# Reading a minibinder interface on the ApaG domain

Target, an ApaG domain protein from Gammaproteobacteria: MPADMPLAIEVVTQYIEEQSEPSKGRYLFHYSLSLTNVSHHTLTLKRRNWQITDGNGEQMQVEGAGVVGETPTLVPGQTFRYTSSVVLATPLGSMTGYYTLEGDHGALKAAIPRFQLSVPGALH

Starting binder, 66 residues: LKMSKENKKLFKELIDEALEKFGKGIVPMMEFPQENKDDKDREVTREEIEKQYKLFKKEHPEYFGV

Predicted starting complex, target first:
């Protein structure tokens, strides 16, 4: 079945050891998004919304206009990619959220499946 | 994405500034465009880092104690 949502969203995460300081509770991750318009309409990415949870259960909401300072417009089949960073106080956490899009027939939301952020070997 | 040694140092200095201003917990950080999968080796420029830090501060004034 084609997805009911307008974007195919892929996320790749990476722990950035050389810019982290575990002794100070600083764990830096990159997360890279690939957003593909799988609808038959032109879509404009208007806003992003994230919920970030660390290993202590602390949560943070992040909301903003566009991504990377832009509001990209995607024609059917087009992919937009960007990489972002997040610093957690714990070696494990997760993120979820959604994008708000403008399509040919009005506003749409595209859910971002929850994904994990983990230092390799953190569960020893 | 790749950064030169000098740009990695700048990025870390900006991250350290943000963490000191936020106090503790979760710190969302800067975003950089990646045009396709083959751009994994694209080098982030100093101008991109400075632009994204400016945008980050604009979007998150509450994390800077305001």

The binder lays a short strand and the following loop along the target's R81–V87 strand, with two helices flanking this pairing. All structures and binding changes here come from computational prediction, not experiment. Each step is compared with the baseline, the best design so far, and residues are the binder's unless marked as the target's.

## The central loop and its flanks

Step 1. What happens with L19V in the first helix plus the loop replacements M30P and K40L?

Prediction: Binding is greatly improved, and all three enter the baseline. V19 keeps contact with target R26 but loses target V87. P30 gives up methionine's backbone hydrogen bonds to target S84 and S85, while L40 finds a hydrophobic partner in target V12. Proline may stiffen the loop, but no single replacement can be credited.

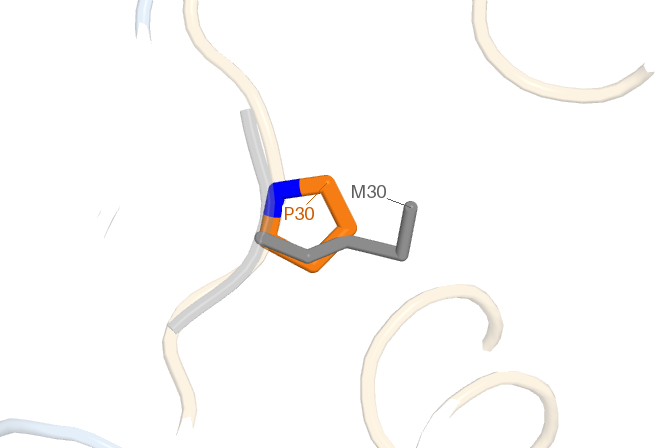
M30P, with no target residue near enough to draw; close-ups show old side chains in gray, new ones in orange and target residues in blue. These views use one predicted model apiece and draw its polar contacts as dashes; only those that persist from model to model count as bonds in the text.

Step 2. How does F32H, in the central loop, fare?

Prediction: It scores far below the baseline. F32 makes a backbone hydrogen bond with target T83, whereas the histidine variant has no reliable docking position. The larger, more hydrophobic ring may help hold this loop in shape.

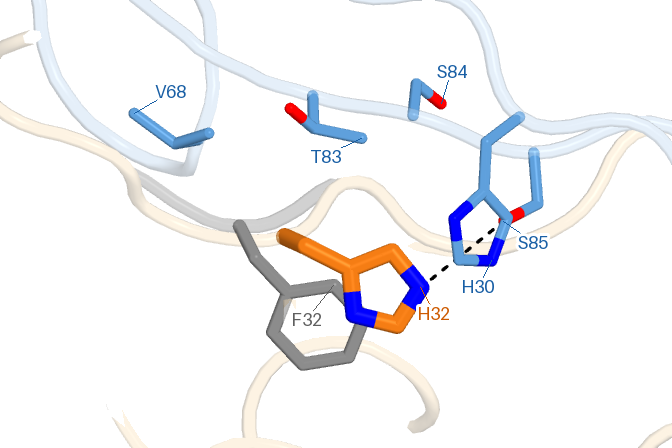
F32H beside target H30, V68 and T83–S85.

Step 3. What about F11E and L55K in the helices, together with L40A?

Prediction: The modelled interaction gets much weaker. F11 grazes target Q19 and L28, L40 rests on target V12, and L55 brushes target G69. With all three replaced, the binder cannot be placed confidently. Lost hydrophobic bulk could harm folding or docking, and the individual effects are unresolved.

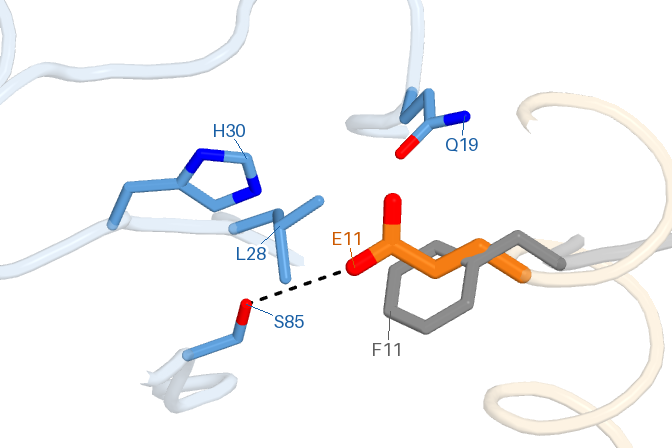
F11E near target Q19, L28, H30 and S85.

## The second helix

Step 4. What does L55I do?

Prediction: It is expected to help, and is carried forward. Leucine's glancing contact with target G69 becomes real packing, although I26 loses target E58. Isoleucine branches nearer the backbone, which may fit better against a glycine, where no side chain projects.

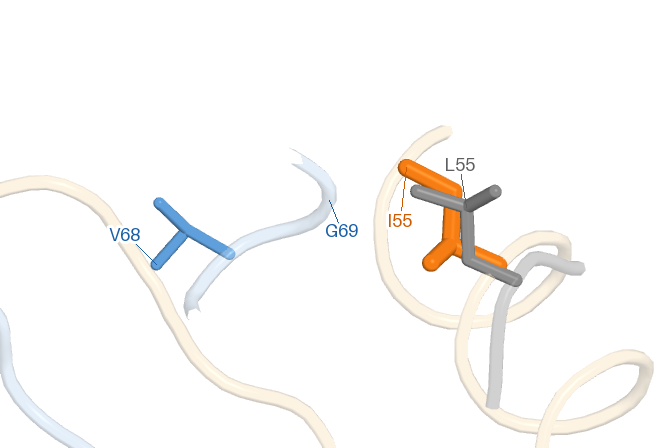
L55I with target V68 and G69.

Step 5. Does the charge reversal E50K matter?

Prediction: Binding is essentially unchanged, so E50 stays. Neither side chain holds a contact with the target. A salt bridge appears elsewhere, between K8 and target E18, without a clear benefit.

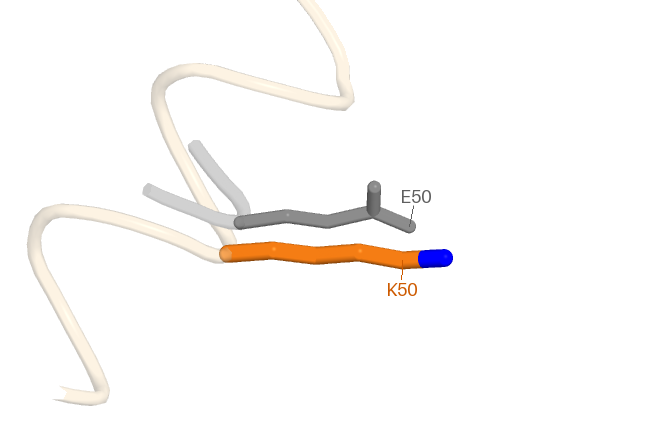
E50K, with no target residue in drawing range.

## The strand, loops and outer surface

Step 6. What follows from P33K in the central loop?

Prediction: The replacement is computed to be strongly unfavorable. Proline packs against target V68; lysine instead reaches target F80 and forms a salt bridge with target E70. The new charge pair apparently cannot repay the loss of proline's fit and backbone restraint.

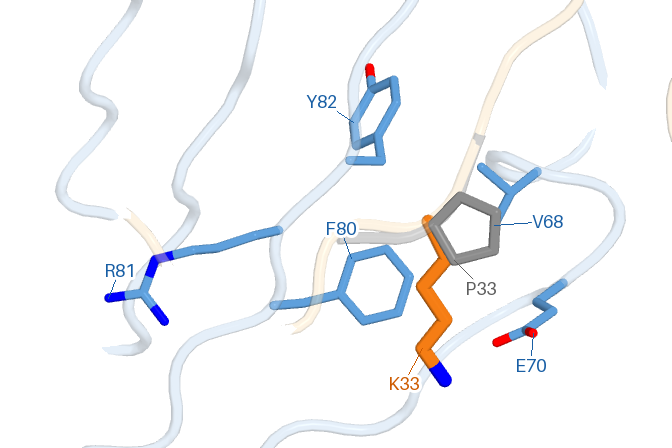
P33K among target V68, E70 and F80–Y82.

Step 7. How does the strand respond to I26F?

Prediction: Binding is sharply reduced. Isoleucine nestles among target I52, T53, D54, Q59, M60 and L88. Phenylalanine keeps most of these, trading target T53 for E58, so contacts alone explain little. A compact, branched side chain probably suits both this pocket and the strand better than a broad ring.

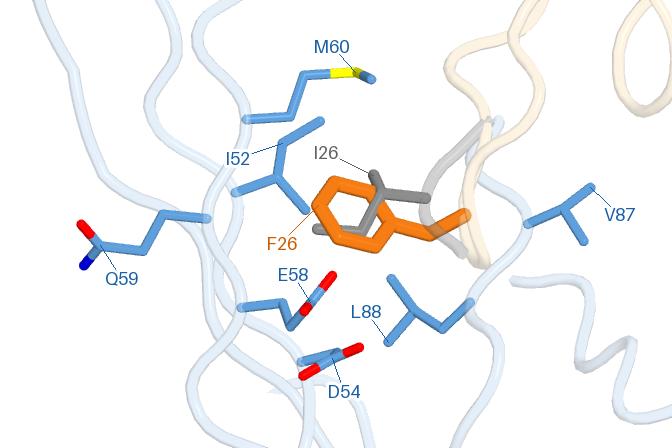
I26F with target I52, D54, E58–M60, V87 and L88.

Step 8. And P61K, just beyond the second helix?

Prediction: This variant scores above the baseline and replaces it. Neither residue has a lasting target contact, so the effect is presumably indirect. K24 takes over from F22 against target M60, and K12 packs on target E21 while leaving the like-charged target R26.

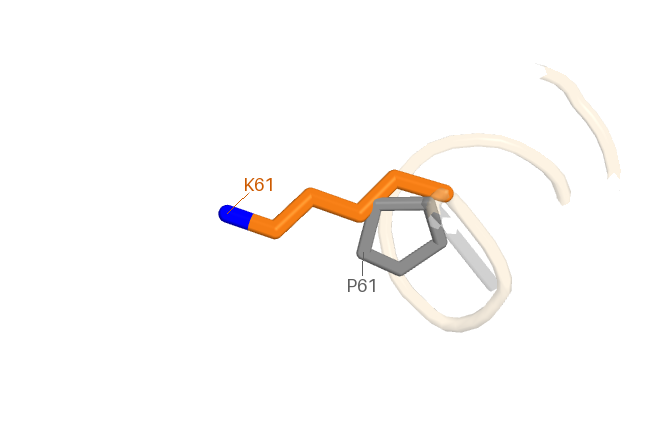
P61K, with no target residue close enough to show.

Step 9. What is the effect of E31F in the central loop?

Prediction: It is expected to hurt badly. Glutamate forms a salt bridge with target R48 and a hydrogen bond to the backbone of target V68. Phenylalanine touches the same neighbors, plus target V67, but can make neither bond. This site seems to need polar complementarity beyond simple filling.

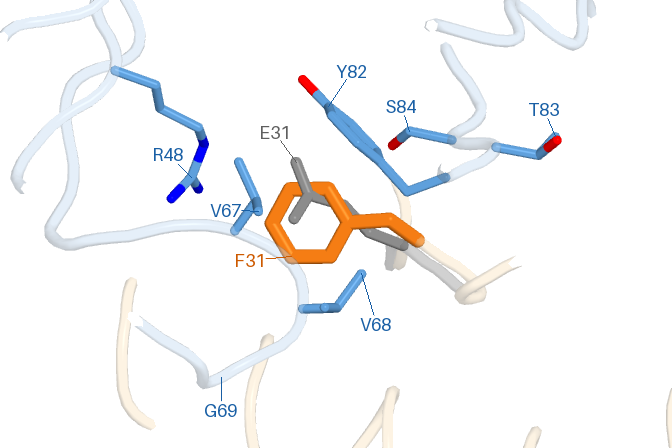
E31F with target R48, V67–G69 and Y82–S84.

Step 10. How does E50K behave in the present baseline?

Prediction: It again scores about level and is set aside. Position 50 still has no steady partner on the target, consistent with its tolerance of either charge.

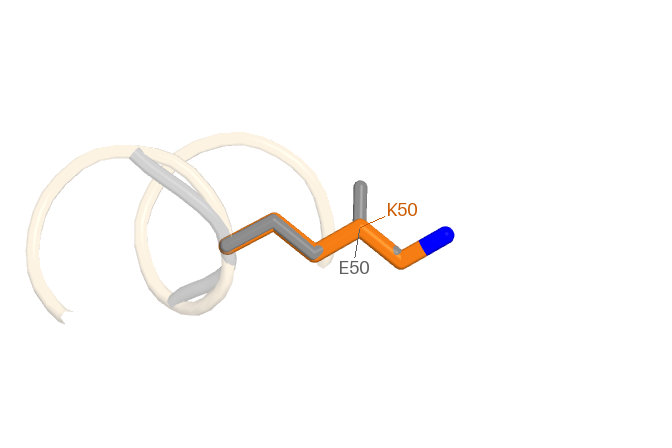
E50K, again with no target residue drawn.

## The N-terminal side and central loop

Step 11. What comes of M3F, near the N-terminus?

Prediction: The modelled interaction is about as strong as before, and M3 remains. The ring packs on target Q19, which methionine only skims. Covering this peripheral polar residue seems to offer little.

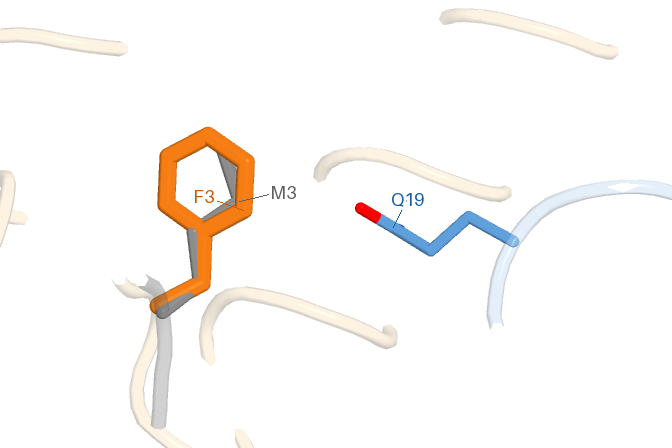
M3F beside target Q19.

Step 12. What about the loop replacement L40F?

Prediction: The effect is computed to be neutral, so L40 is retained. Phenylalanine turns a faint contact with target S32 into packing, but a small polar partner probably provides little hydrophobic reward.

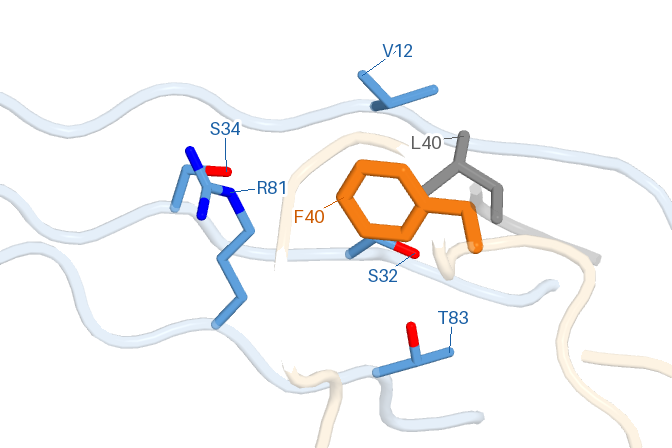
L40F near target V12, S32, S34, R81 and T83.

Step 13. How do K12G in the first helix and the loop replacements F32M and K37M fare together?

Prediction: Binding is reduced. G12 loses lysine's packing on target E21 and only grazes target Q19. M32 preserves the backbone bond to target T83, and M37 still lies against target R81. Glycine may loosen the helix, or methionine may support the loop less well than phenylalanine; this step cannot separate the causes.

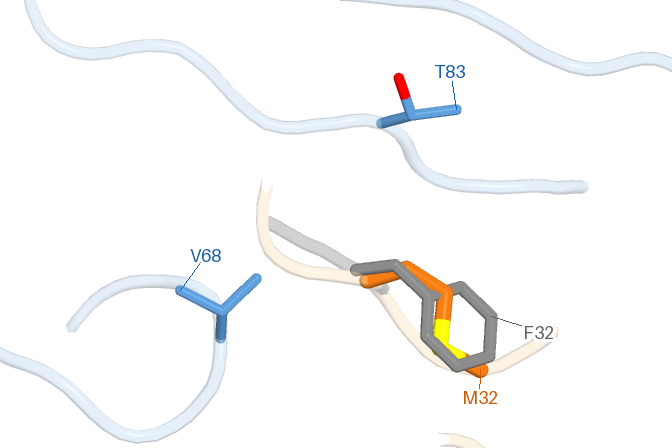
F32M with target V68 and T83.

## The second helix and the strand

Step 14. What does F56H do in the second helix?

Prediction: The modelled interaction gets stronger, and H56 joins the baseline. Neither ring engages the target steadily, but the interface shifts. P30 gains a backbone hydrogen bond to target S85, and I15 moves from target L28 to V87. E31 adds a hydrogen bond to target S84 and loses its packing on target R48, keeping the salt bridge. A subtle reseating of the binder may account for the gain.

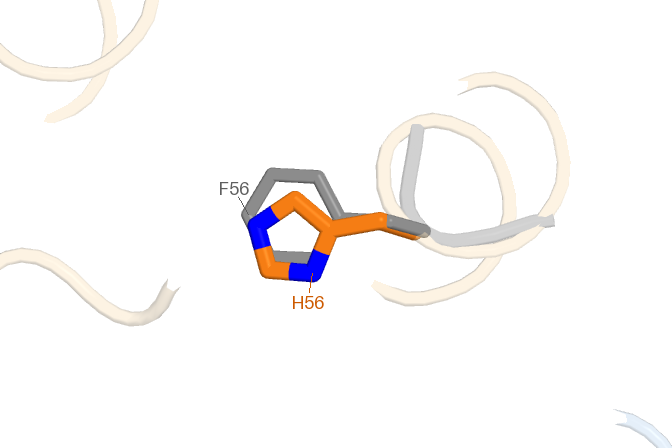
F56H, with no target residue near enough to appear.

Step 15. What happens with P28F in the strand?

Prediction: It scores far below the baseline. Proline sits on target M60 and V62, while phenylalanine leaves both and scarcely reaches target S85. V19 and K24 also lose their packing, and K12 again approaches the like-charged target R26. The large ring probably cannot occupy proline's seat.

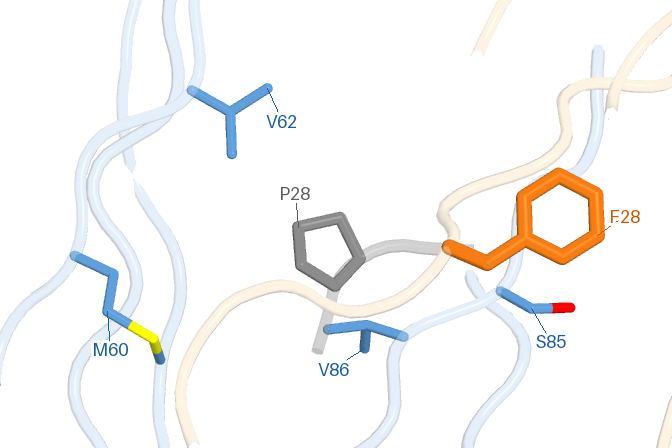
P28F with target M60, V62, S85 and V86.

Step 16. How does G25N, just before the strand, perform?

Prediction: Binding is about unchanged, so G25 stays. Both residues form a backbone hydrogen bond with target A89. Asparagine also packs against that alanine, while I15 loses target V87. The backbone bond may matter more here than the side chain.

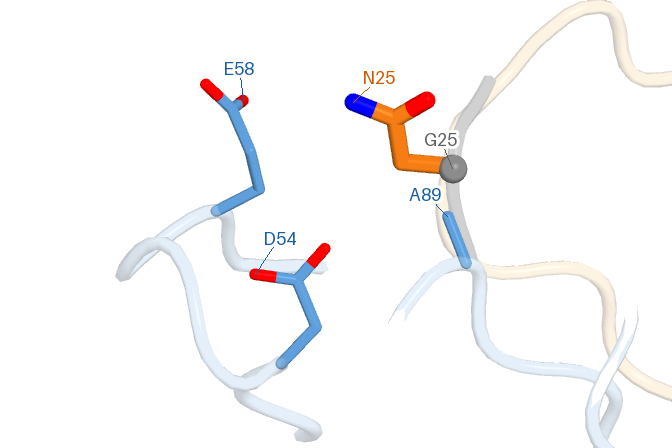
G25N near target D54, E58 and A89.

## The assembled interface

The best design comes from step 14 and carries L19V, M30P, K40L, L55I, F56H and P61K. Its modelled interface is confident, and its predicted binding is far stronger than the starting binder's.

Final sequence: LKMSKENKKLFKELIDEAVEKFGKGIVPMPEFPQENKDDLDREVTREEIEKQYKIHKKEHKEYFGV

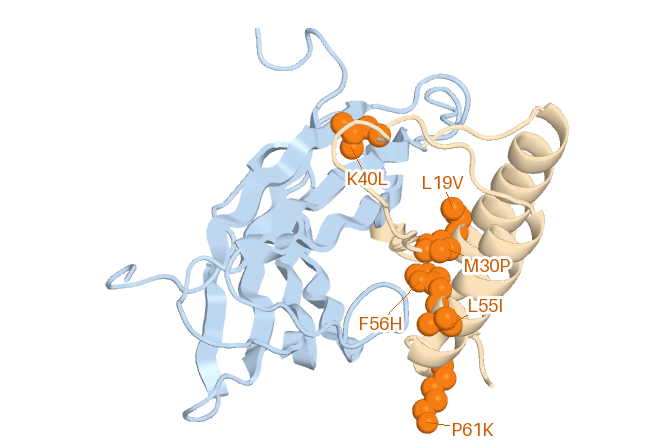
The final complex, with the target pale blue, the binder pale orange and side chains changed from the start shown as orange spheres.

## What the target wants

The predictions favor an extended binder segment in which G25, V27, M29, F32 and Q34 pair backbone to backbone with target A89, V87, S85, T83 and R81. Along it, they favor branched I26 in the pocket around target I52 and L88, compact P28 on target M60 and V62, and P33 on target V68. Position 31 is best served by glutamate facing target R48, and position 32 by phenylalanine over histidine. On the flank, isoleucine at 55 suits target G69.

The predictions argue against bulky rings at 26, 28 or 31, lysine at 33, and stripping hydrophobic side chains from 11, 40 and 55 together. Extra packing at 3, 25 or 40 brings no clear computed gain. Positions without direct contacts still deserve attention, since H56 and K61 are each expected to help.